# Editing a minibinder against a DUF4129 domain-containing protein

The starting design was a 94-residue minibinder that lay with its first two helices against the target, a DUF4129 domain-containing protein from a Gammaproteobacteria bacterium.

Target sequence: MEHASPFRQPTLLLELITARLGEQGRLPPARALTVRELTRAARLPGESDRERLSELAAACERVRFSGREPAPQALTAALARGRELLAALEAPVGHAHGAR

Starting design: SEQRERIRSVIDYFQQQLVSVSSSVDSIVSKENPSEEDIEFARILKERHGDYADILSDLKASGDLSPDDIEIVDNIRKGLQELIDRLAEKIRSQ

This is the structural model for those sequences.
Amino acid sequence: MEHASPFRQPTLLLELITARLGEQGRLPPARALTVRELTRAARLPGESDRERLSELAAACERVRFSGREPAPQALTAALARGRELLAALEAPVGHAHGAR
Amino acid sequence: SEQRERIRSVIDYFQQQLVSVSSSVDSIVSKENPSEEDIEFARILKERHGDYADILSDLKASGDLSPDDIEIVDNIRKGLQELIDRLAEKIRSQ
């Protein structure tokens, strides 16, 4: 039986995405990156991925500063955007998108 | 498992961050007069440490960490706190 994934939490999903970006050499060699700098500086696989990352990052900031989760619809959308980006980062090199 | 590998990646990323931050802190603390960029780094790190502590706590609370991984996460959190404290002391002493 699969339990709820820790990556259903937006902050942990963002950190996993950051880890994948780092593993793939997509982060600048920088001493420290704010969340804002991360969304600006990361090299992303596709044109819409910066918006996906930014939406997830915004949701993370609302969770941390308000002490409450965002509205359920907004949280669901941000997580869906983040999962799309994660899927792109985890895709095997050389696979055709349409074949899958 | 895929979830286990993803957790490992996050932990490994934080371990790498600890090393990188430690190197930067050592460099800044060794200076006679830290630059404006060094002071900004300290501010950013303090802000991010709050985020990191919560993230690492959430990861521990997930119930998916082995006892060994819990120890690693605790050590990362303590190490980052120590580095932030050293940097704050250096900048305050200016």
């Amino acid at each position: 039986m699969e339990h709820a994934s820790p990556f259903r939490q937006p902050t942990l999903l963002l950190e996993l995405i950051t880890a994948r970006l780092g593993e793939q050499g997509r982060l600048p060699p920088a001493r420290a990156l704010t969340v804002r700098e991360l969304t600006r500086a990361a090299r992303l696989p596709g044109e819409s991925d910066r918006e996906r990352l930014s939406e997830l990052a915004a949701a993370c900031e609302r969770v941390r500063f308000s002490g409450r989760e965002p509205a359920p619809q907004a949280l669901t959308a941000a997580l869906a955007r983040g999962r799309e980006l994660l899927a792109a980062l985890e895709a095997p090199v050389g696979h055709a998108h349409g074949a899958r | 498992s895929e979830q286990r590998e993803r957790i490992r990646s996050v932990i490994d990323y934080f371990q790498q961050q600890l090393v990188s931050v430690s190197s930067s802190v050592d460099s800044i603390v060794s200076k006679e007069n830290p630059s404006e960029e060094d002071i900004e780094f300290a501010r950013i790190l303090k802000e991010r440490h709050g985020d990191y502590a919560d993230i690492l706590s959430d990861l521990k609370a997930s119930g998916d960490l082995s006892p060994d991984d819990i120890e690693i996460v605790d050590n990362i959190r303590k190490g980052l706190q120590e580095l932030i404290d050293r940097l704050a002391e250096k900048i305050r002493s200016q």

Every structure and effect reported here came from computer prediction, and none was measured.

Binder helix 1 ran from the target's P6 and F7 loop along the target helix carrying E15, L16, A19 and R20, with V10 packed in the middle. Binder helix 2 reached from the target's R31 to T34 loop across to its L12 and P6. Along that helix, binder D38, R48 and D51 formed salt bridges with target R31, E15 and R64, respectively.

Each design was made from the incumbent, meaning the best design so far, and compared with it.

## Design 1: S9D and F41D

Binder S9, on helix 1, hydrogen-bonded to target R20 and E23, while F41, on helix 2, packed against target R31 and A32. With both changed to aspartate, the variant looked like a far worse binder than the incumbent in the prediction.

D9 kept no stable contact. D41 formed a salt bridge with target R31 and still touched A32, but the pose shifted: binder S24 and S27 picked up target R31, while I7 and V10 lost target F7. A carboxylate near target E23 may have been repelled, and the new salt bridge may have been a poor exchange for an aromatic ring. The two effects could not be separated.

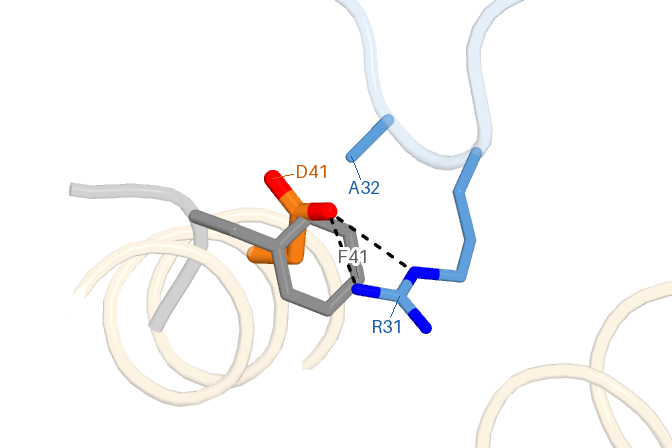
F41D beside target R31 and A32, with the old side chain in gray, the new one in orange and target residues in blue. Throughout, dashed lines are the polar contacts of just the one model drawn; the text goes by what most predictions agree on, which may be fewer bonds.

## Design 2: I28Y

Binder I28, on helix 1, only grazed target R31. The predicted call for I28Y was that binding was sharply down.

The variant could not be placed reliably on the target. So slight an original contact did not explain the loss, although a bulky tyrosine might have crowded the target loop or the binder's own helices.

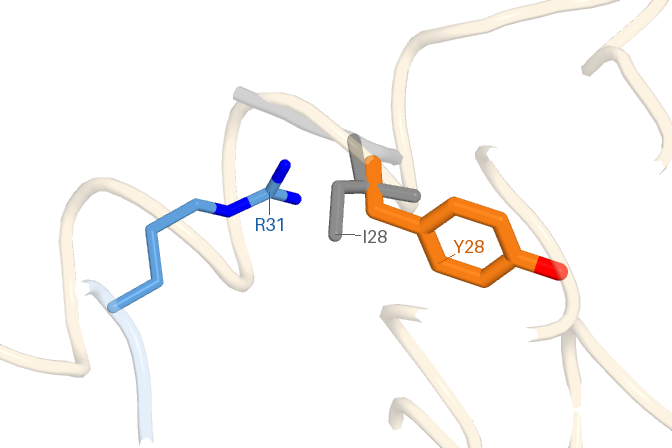
I28Y near target R31, overlaid on the incumbent's pose.

## Design 3: F41Y

This edit added a hydroxyl to binder F41, the ring resting on target R31 and A32. After F41Y, the binder was predicted to bind much more loosely.

No dependable pose emerged. The ring may have sat too snugly against the loop to accept an extra polar group. Together with design 1, this suggested a preference for a nonpolar side chain here.

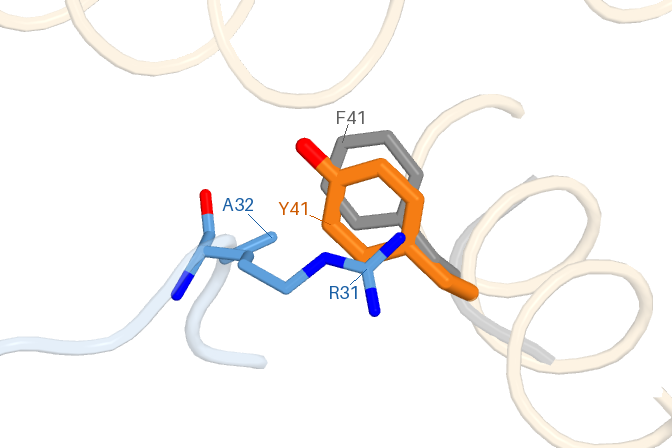
F41Y with target R31 and A32, overlaid on the incumbent's pose.

## Design 4: R48Q

Binder R48, on helix 2, formed a salt bridge with target E15. It was changed to glutamine, and the computed outcome for binding was a steep decline.

The complex no longer had a well-defined arrangement. Glutamine can donate hydrogen bonds, but it is shorter than arginine and neutral. Target E15 lay among the binder's nonpolar V10, F14 and I55, where a carboxylate would plausibly need a charged partner.

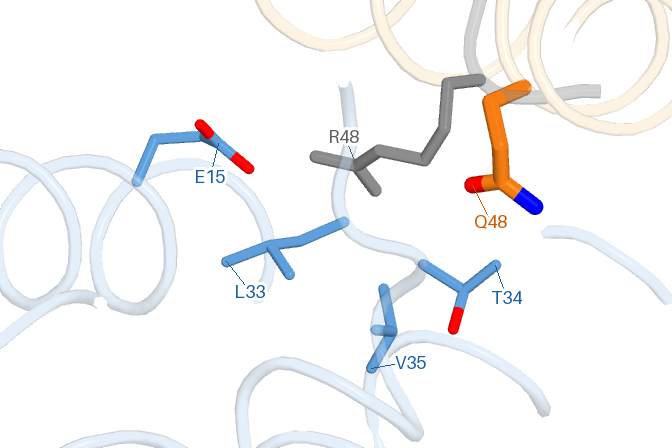
R48Q with target E15, L33, T34 and V35, overlaid on the incumbent's pose.

## Design 5: V10I and I55G

Binder V10 packed against target F7, E15 and L16, and I55, on helix 2, against target L12 and E15. According to the prediction, the V10I and I55G variant bound the target far worse than the incumbent.

Its placement was uncertain. Isoleucine added bulk to an already enclosed position, while glycine removed a packing side chain and tends to destabilize helices. Either could have been responsible.

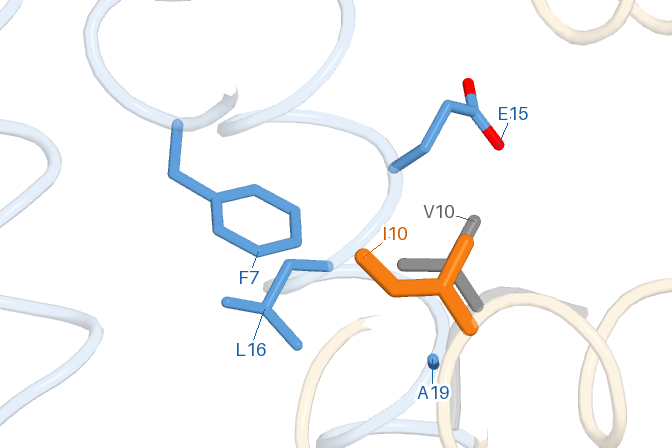
V10I among target F7, E15, L16 and A19, overlaid on the incumbent's pose.

## Design 6: R48M and G50H

R48M replaced the binder's salt-bridge partner for target E15, and G50H added a side chain where helix 2 just brushed target R64. The modelled variant looked like a much weaker binder than the incumbent.

It had no convincing docked position. Methionine kept much of arginine's length but none of its charge, so the result agreed with design 4. Any separate effect of the histidine was hidden.

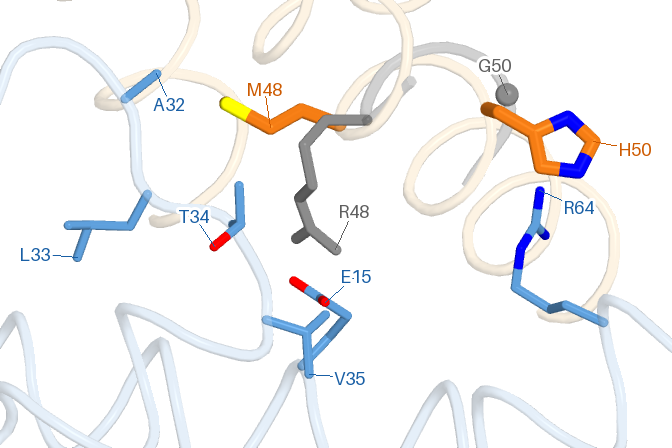
R48M and G50H with target E15, A32, L33, T34, V35 and R64, overlaid on the incumbent's pose.

## Design 7: E5K and R48K

Binder E5, on helix 1, made marginal contact with target R20, and R48 paired with target E15. With lysine at both positions, the call was that predicted binding was far down.

The prediction did not settle on a pose. Lysine preserved the charge at 48, but lacks the reach and the two-pronged hydrogen bonding of arginine. E5K also put a positive charge near target R20, so this design did not prove that lysine was inadequate at 48.

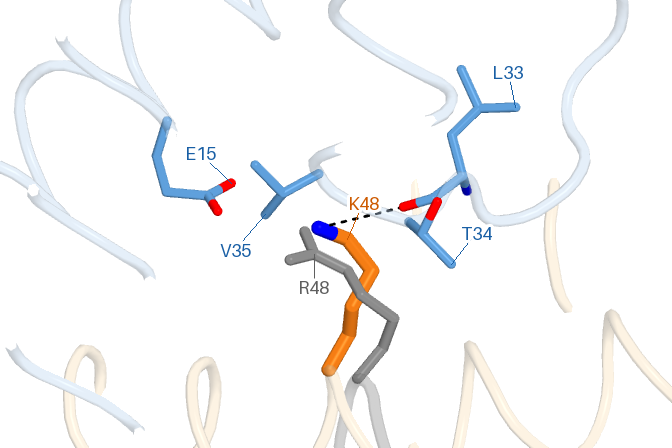
R48K with target E15, L33, T34 and V35.

## Design 8: Q3I and R48A

Binder Q3, near the start of helix 1, lay against target P6, and R48 bridged to target E15. After Q3I and R48A, the binder was expected to bind far more loosely.

No trustworthy complex was obtained. Alanine could offer nothing to target E15, which was probably enough to account for the loss, given design 4. Little could be learned about isoleucine at position 3.

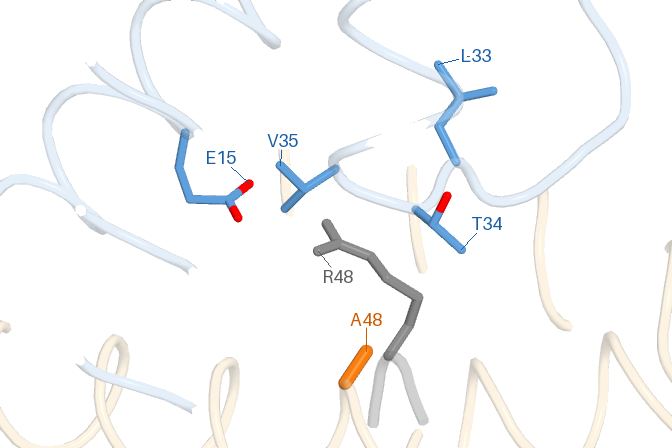
R48A with target E15, L33, T34 and V35.

## Design 9: Q3Y and I44Q

Binder Q3, which touched target P6, became tyrosine, and I44, which packed against target T34 from helix 2, became glutamine. The predicted outcome for binding was a large decline.

The binder's position was left unresolved. Aromatic rings often stack well on proline, but no such benefit was evident. Glutamine may have weakened the nonpolar packing on the T34 loop, or tyrosine may have been too large; neither edit was tested alone.

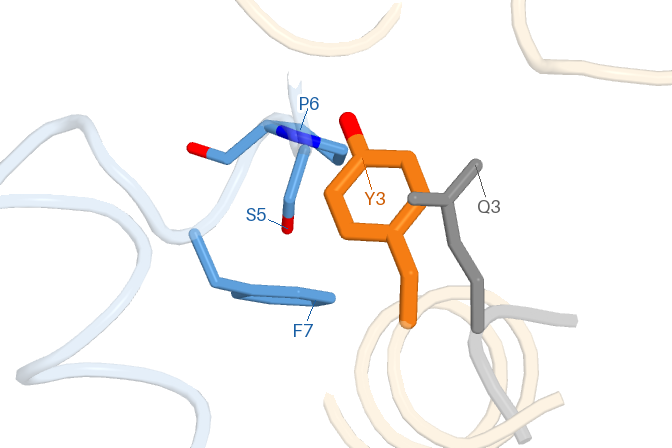
Q3Y beside target S5, P6 and F7, overlaid on the incumbent's pose.

## Design 10: I7V and L59A

Binder I7, on helix 1, packed against target F7, and L59, on helix 2, against target L12. According to the prediction, the I7V and L59A variant bound much less well than the incumbent.

There was no reliable pose to inspect. Both edits shortened hydrophobic side chains at the same end of the interface, probably leaving target F7 and L12 less well covered. The share due to each was unknown.

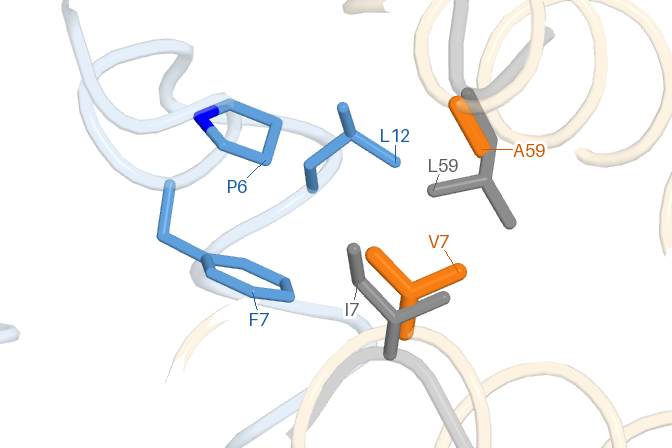
I7V and L59A with target P6, F7 and L12, overlaid on the incumbent's pose.

## Design 11: I7R

Here binder I7, the neighbor of the target's F7 ring, was changed alone. The I7R variant looked, as modelled, like a far poorer binder than the incumbent.

It could not be docked with any certainty. Arginine can pair with aromatic rings, but this spot apparently called for close nonpolar packing, which a long, charged side chain would disrupt.

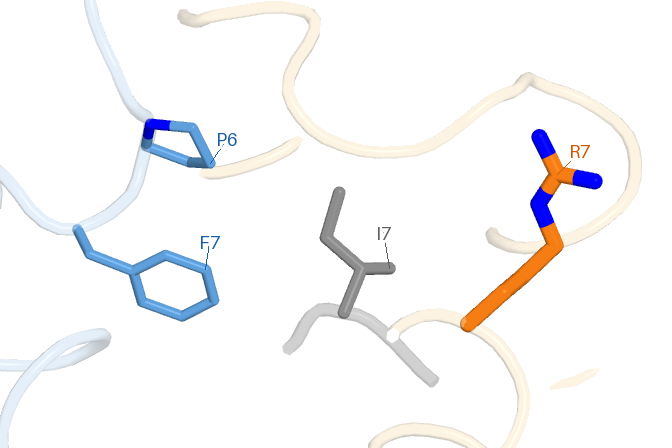
I7R with target P6 and F7, overlaid on the incumbent's pose.

## Design 12: F14L

Binder F14, on helix 1, packed against target E15. The predicted call for F14L was that binding was up.

L14 kept that contact, and the neighboring binder Y13 now reached target E15 as well. A smaller aliphatic side chain may have let the helix settle more comfortably around the glutamate. The Y13 contact was unlikely to be the whole story, since it had also appeared in design 1. F14L was carried forward as the new incumbent.

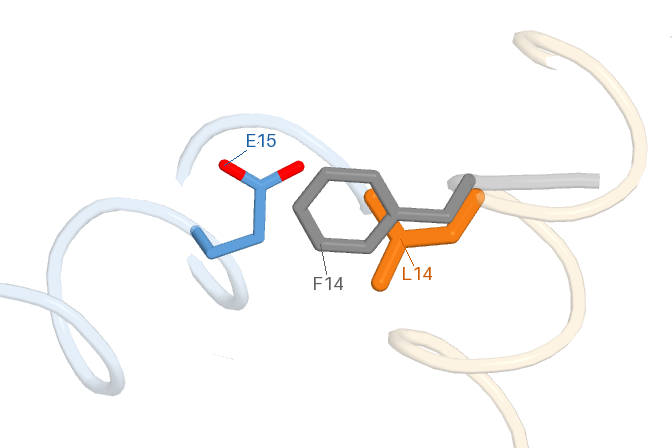
F14L against target E15.

## Design 13: D54E and D58S

On helix 2 of the incumbent, D54 barely reached target R64, and D58 packed against target Q9 and L12. After D54E and D58S, the binder was predicted to bind more tightly.

E54 only skimmed target T11, while S58 made a hydrogen bond to target Q9. Replacing a charge beside the nonpolar L12 with a small, neutral hydrogen-bonding group was a plausible source of the gain, though the edits were not tested separately. Both joined F14L in the incumbent.

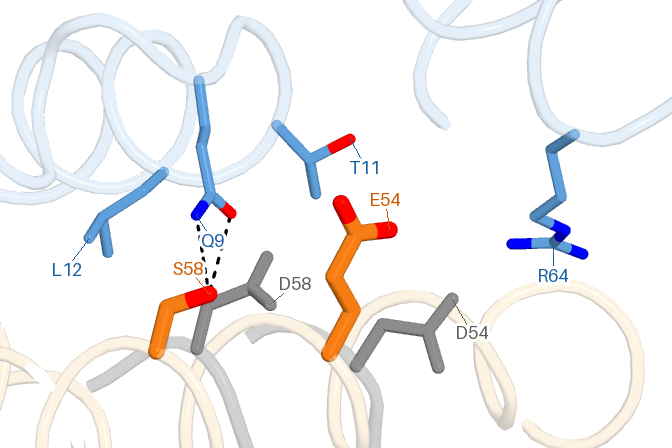
D58S and D54E with target Q9, T11, L12 and R64.

## Design 14: S9G and F41L

Binder S9 hydrogen-bonded to target R20 and E23, and F41 rested on target R31 and A32. They were changed to glycine and leucine, and the computed outcome for binding was a severe decline.

The variant lacked a credible pose. Glycine removed the hydroxyl and may have loosened helix 1, while leucine gave up the flat aromatic face. This design alone could not show which mattered. The incumbent was retained.

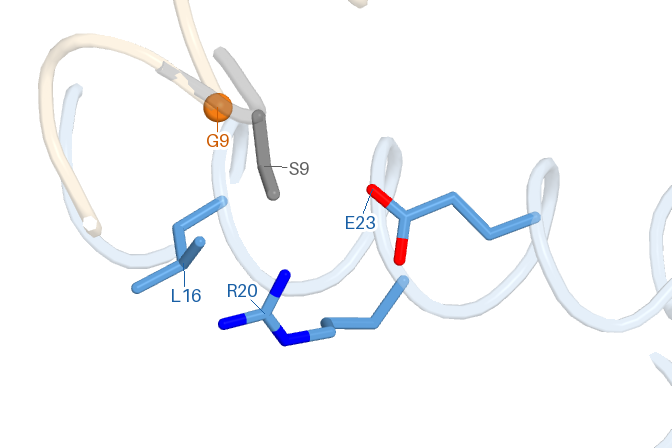
S9G with target L16, R20 and E23, overlaid on the incumbent's pose.

## Design 15: S9T and I55E

Binder S9 bonded to target R20 and E23, and in this incumbent I55 packed against target T11 and E15. According to the prediction, the S9T and I55E variant bound far worse than the incumbent.

Its orientation on the target was unclear. Threonine kept a hydroxyl, whereas glutamate put a negative charge into a packing position beside target E15. I55E was therefore the likelier cause on chemical grounds, but threonine's extra methyl could not be ruled out.

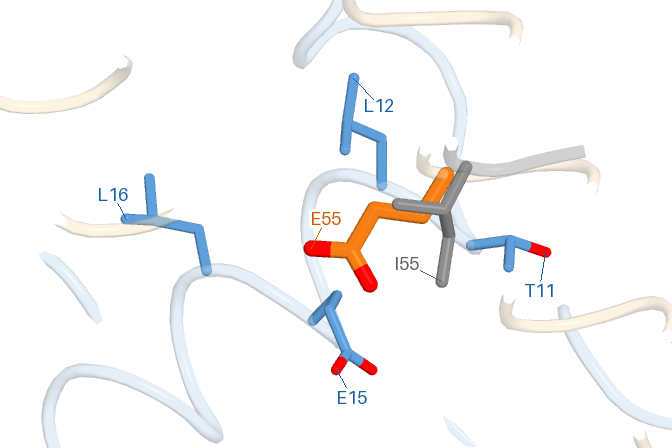
I55E with target T11, L12, E15 and L16, overlaid on the incumbent's pose.

## Design 16: F41L

Binder F41, lying on target R31 and A32, was changed to leucine with S9 left intact. In the prediction, the F41L variant looked like a much worse binder than the incumbent.

No firm pose was found, so this edit was sufficient to explain design 14. Being nonpolar was evidently not enough at position 41. With aspartate, tyrosine and leucine all in losing designs, the loop seemed to favor a flat, unsubstituted ring.

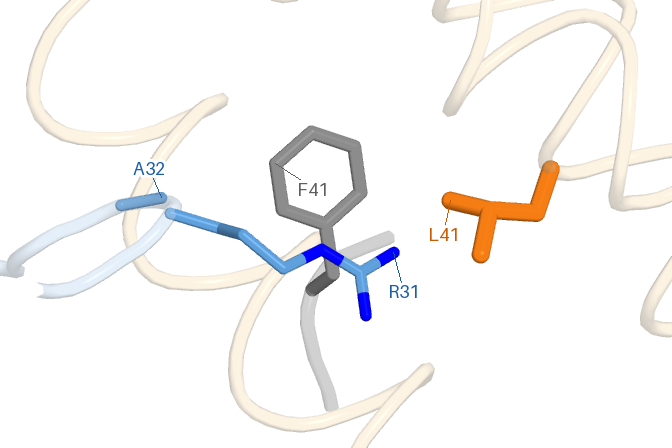
F41L with target R31 and A32, overlaid on the incumbent's pose.

## Design 17: E54R

Binder E54 had only a glancing contact with target T11, and E54R reversed its charge. The call was that predicted binding was about flat.

R54 packed against target T11 and V63, and binder V10 gained a contact with target L12, but these additions brought no clear benefit. Position 54 was probably peripheral enough to accept either charge. The incumbent kept E54.

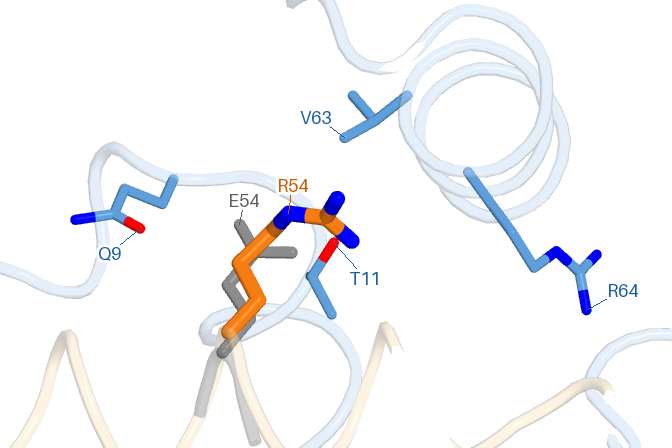
E54R with target Q9, T11, V63 and R64.

## Design 18: L14Y

Binder L14 packed against target E15, and this edit put an aromatic ring back, now with a hydroxyl. After L14Y, the binder was expected to bind more loosely.

Y14 both packed on target E15 and hydrogen-bonded to it. However, binder Y13 lost target E15 and L27, and I55 lost target T11. The ring may have displaced its neighbors at a cost greater than the new bond was worth, consistent with leucine also outperforming phenylalanine. L14 stayed.

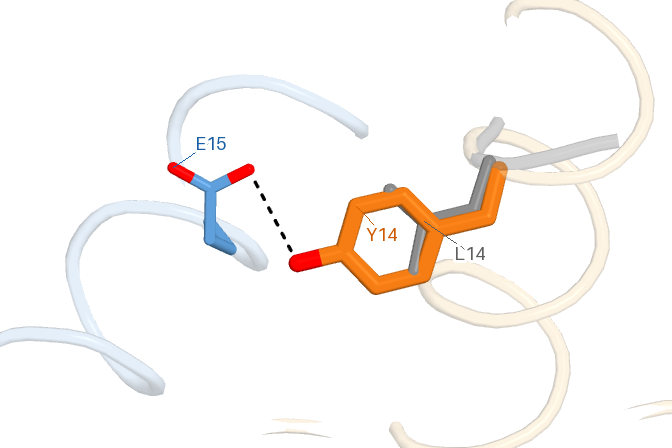
L14Y against target E15.

## The final design

The best design overall was design 13, carrying F14L, D54E and D58S. It was predicted to bind better than the starting design, with a confidently modelled interface.

Final sequence: SEQRERIRSVIDYLQQQLVSVSSSVDSIVSKENPSEEDIEFARILKERHGDYAEILSSLKASGDLSPDDIEIVDNIRKGLQELIDRLAEKIRSQ

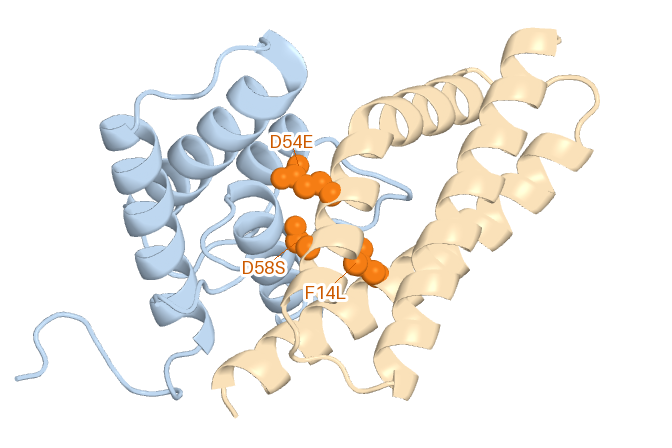
The whole final complex, with the target in pale blue, the binder in pale orange and side chains that differ from the start as orange spheres.

## What this target wants from a binder

Around target E15, the predictions favored arginine at binder position 48 for the salt bridge and a compact leucine at 14. At binder position 41 they favored phenylalanine against target R31 and A32, and at 7 a hydrophobic isoleucine against target F7. Single edits supported each of these preferences.

Paired edits gave weaker support for keeping binder V10, I44, I55 and L59 as nonpolar packing residues and S9 as the partner of target R20 and E23. A small, neutral S58 bonded to target Q9 was part of a favorable pair, while position 54 accepted either charge. Binder Y13 and the salt bridges from D38 and D51 were present in the final interface but were never edited.

The predictions argued against removing the charge at binder position 48, replacing the ring at 41, charging position 7, or placing tyrosine at 14 or 28. They favored preserving the close fit over adding a salt bridge or hydrogen bond at the expense of nearby packing.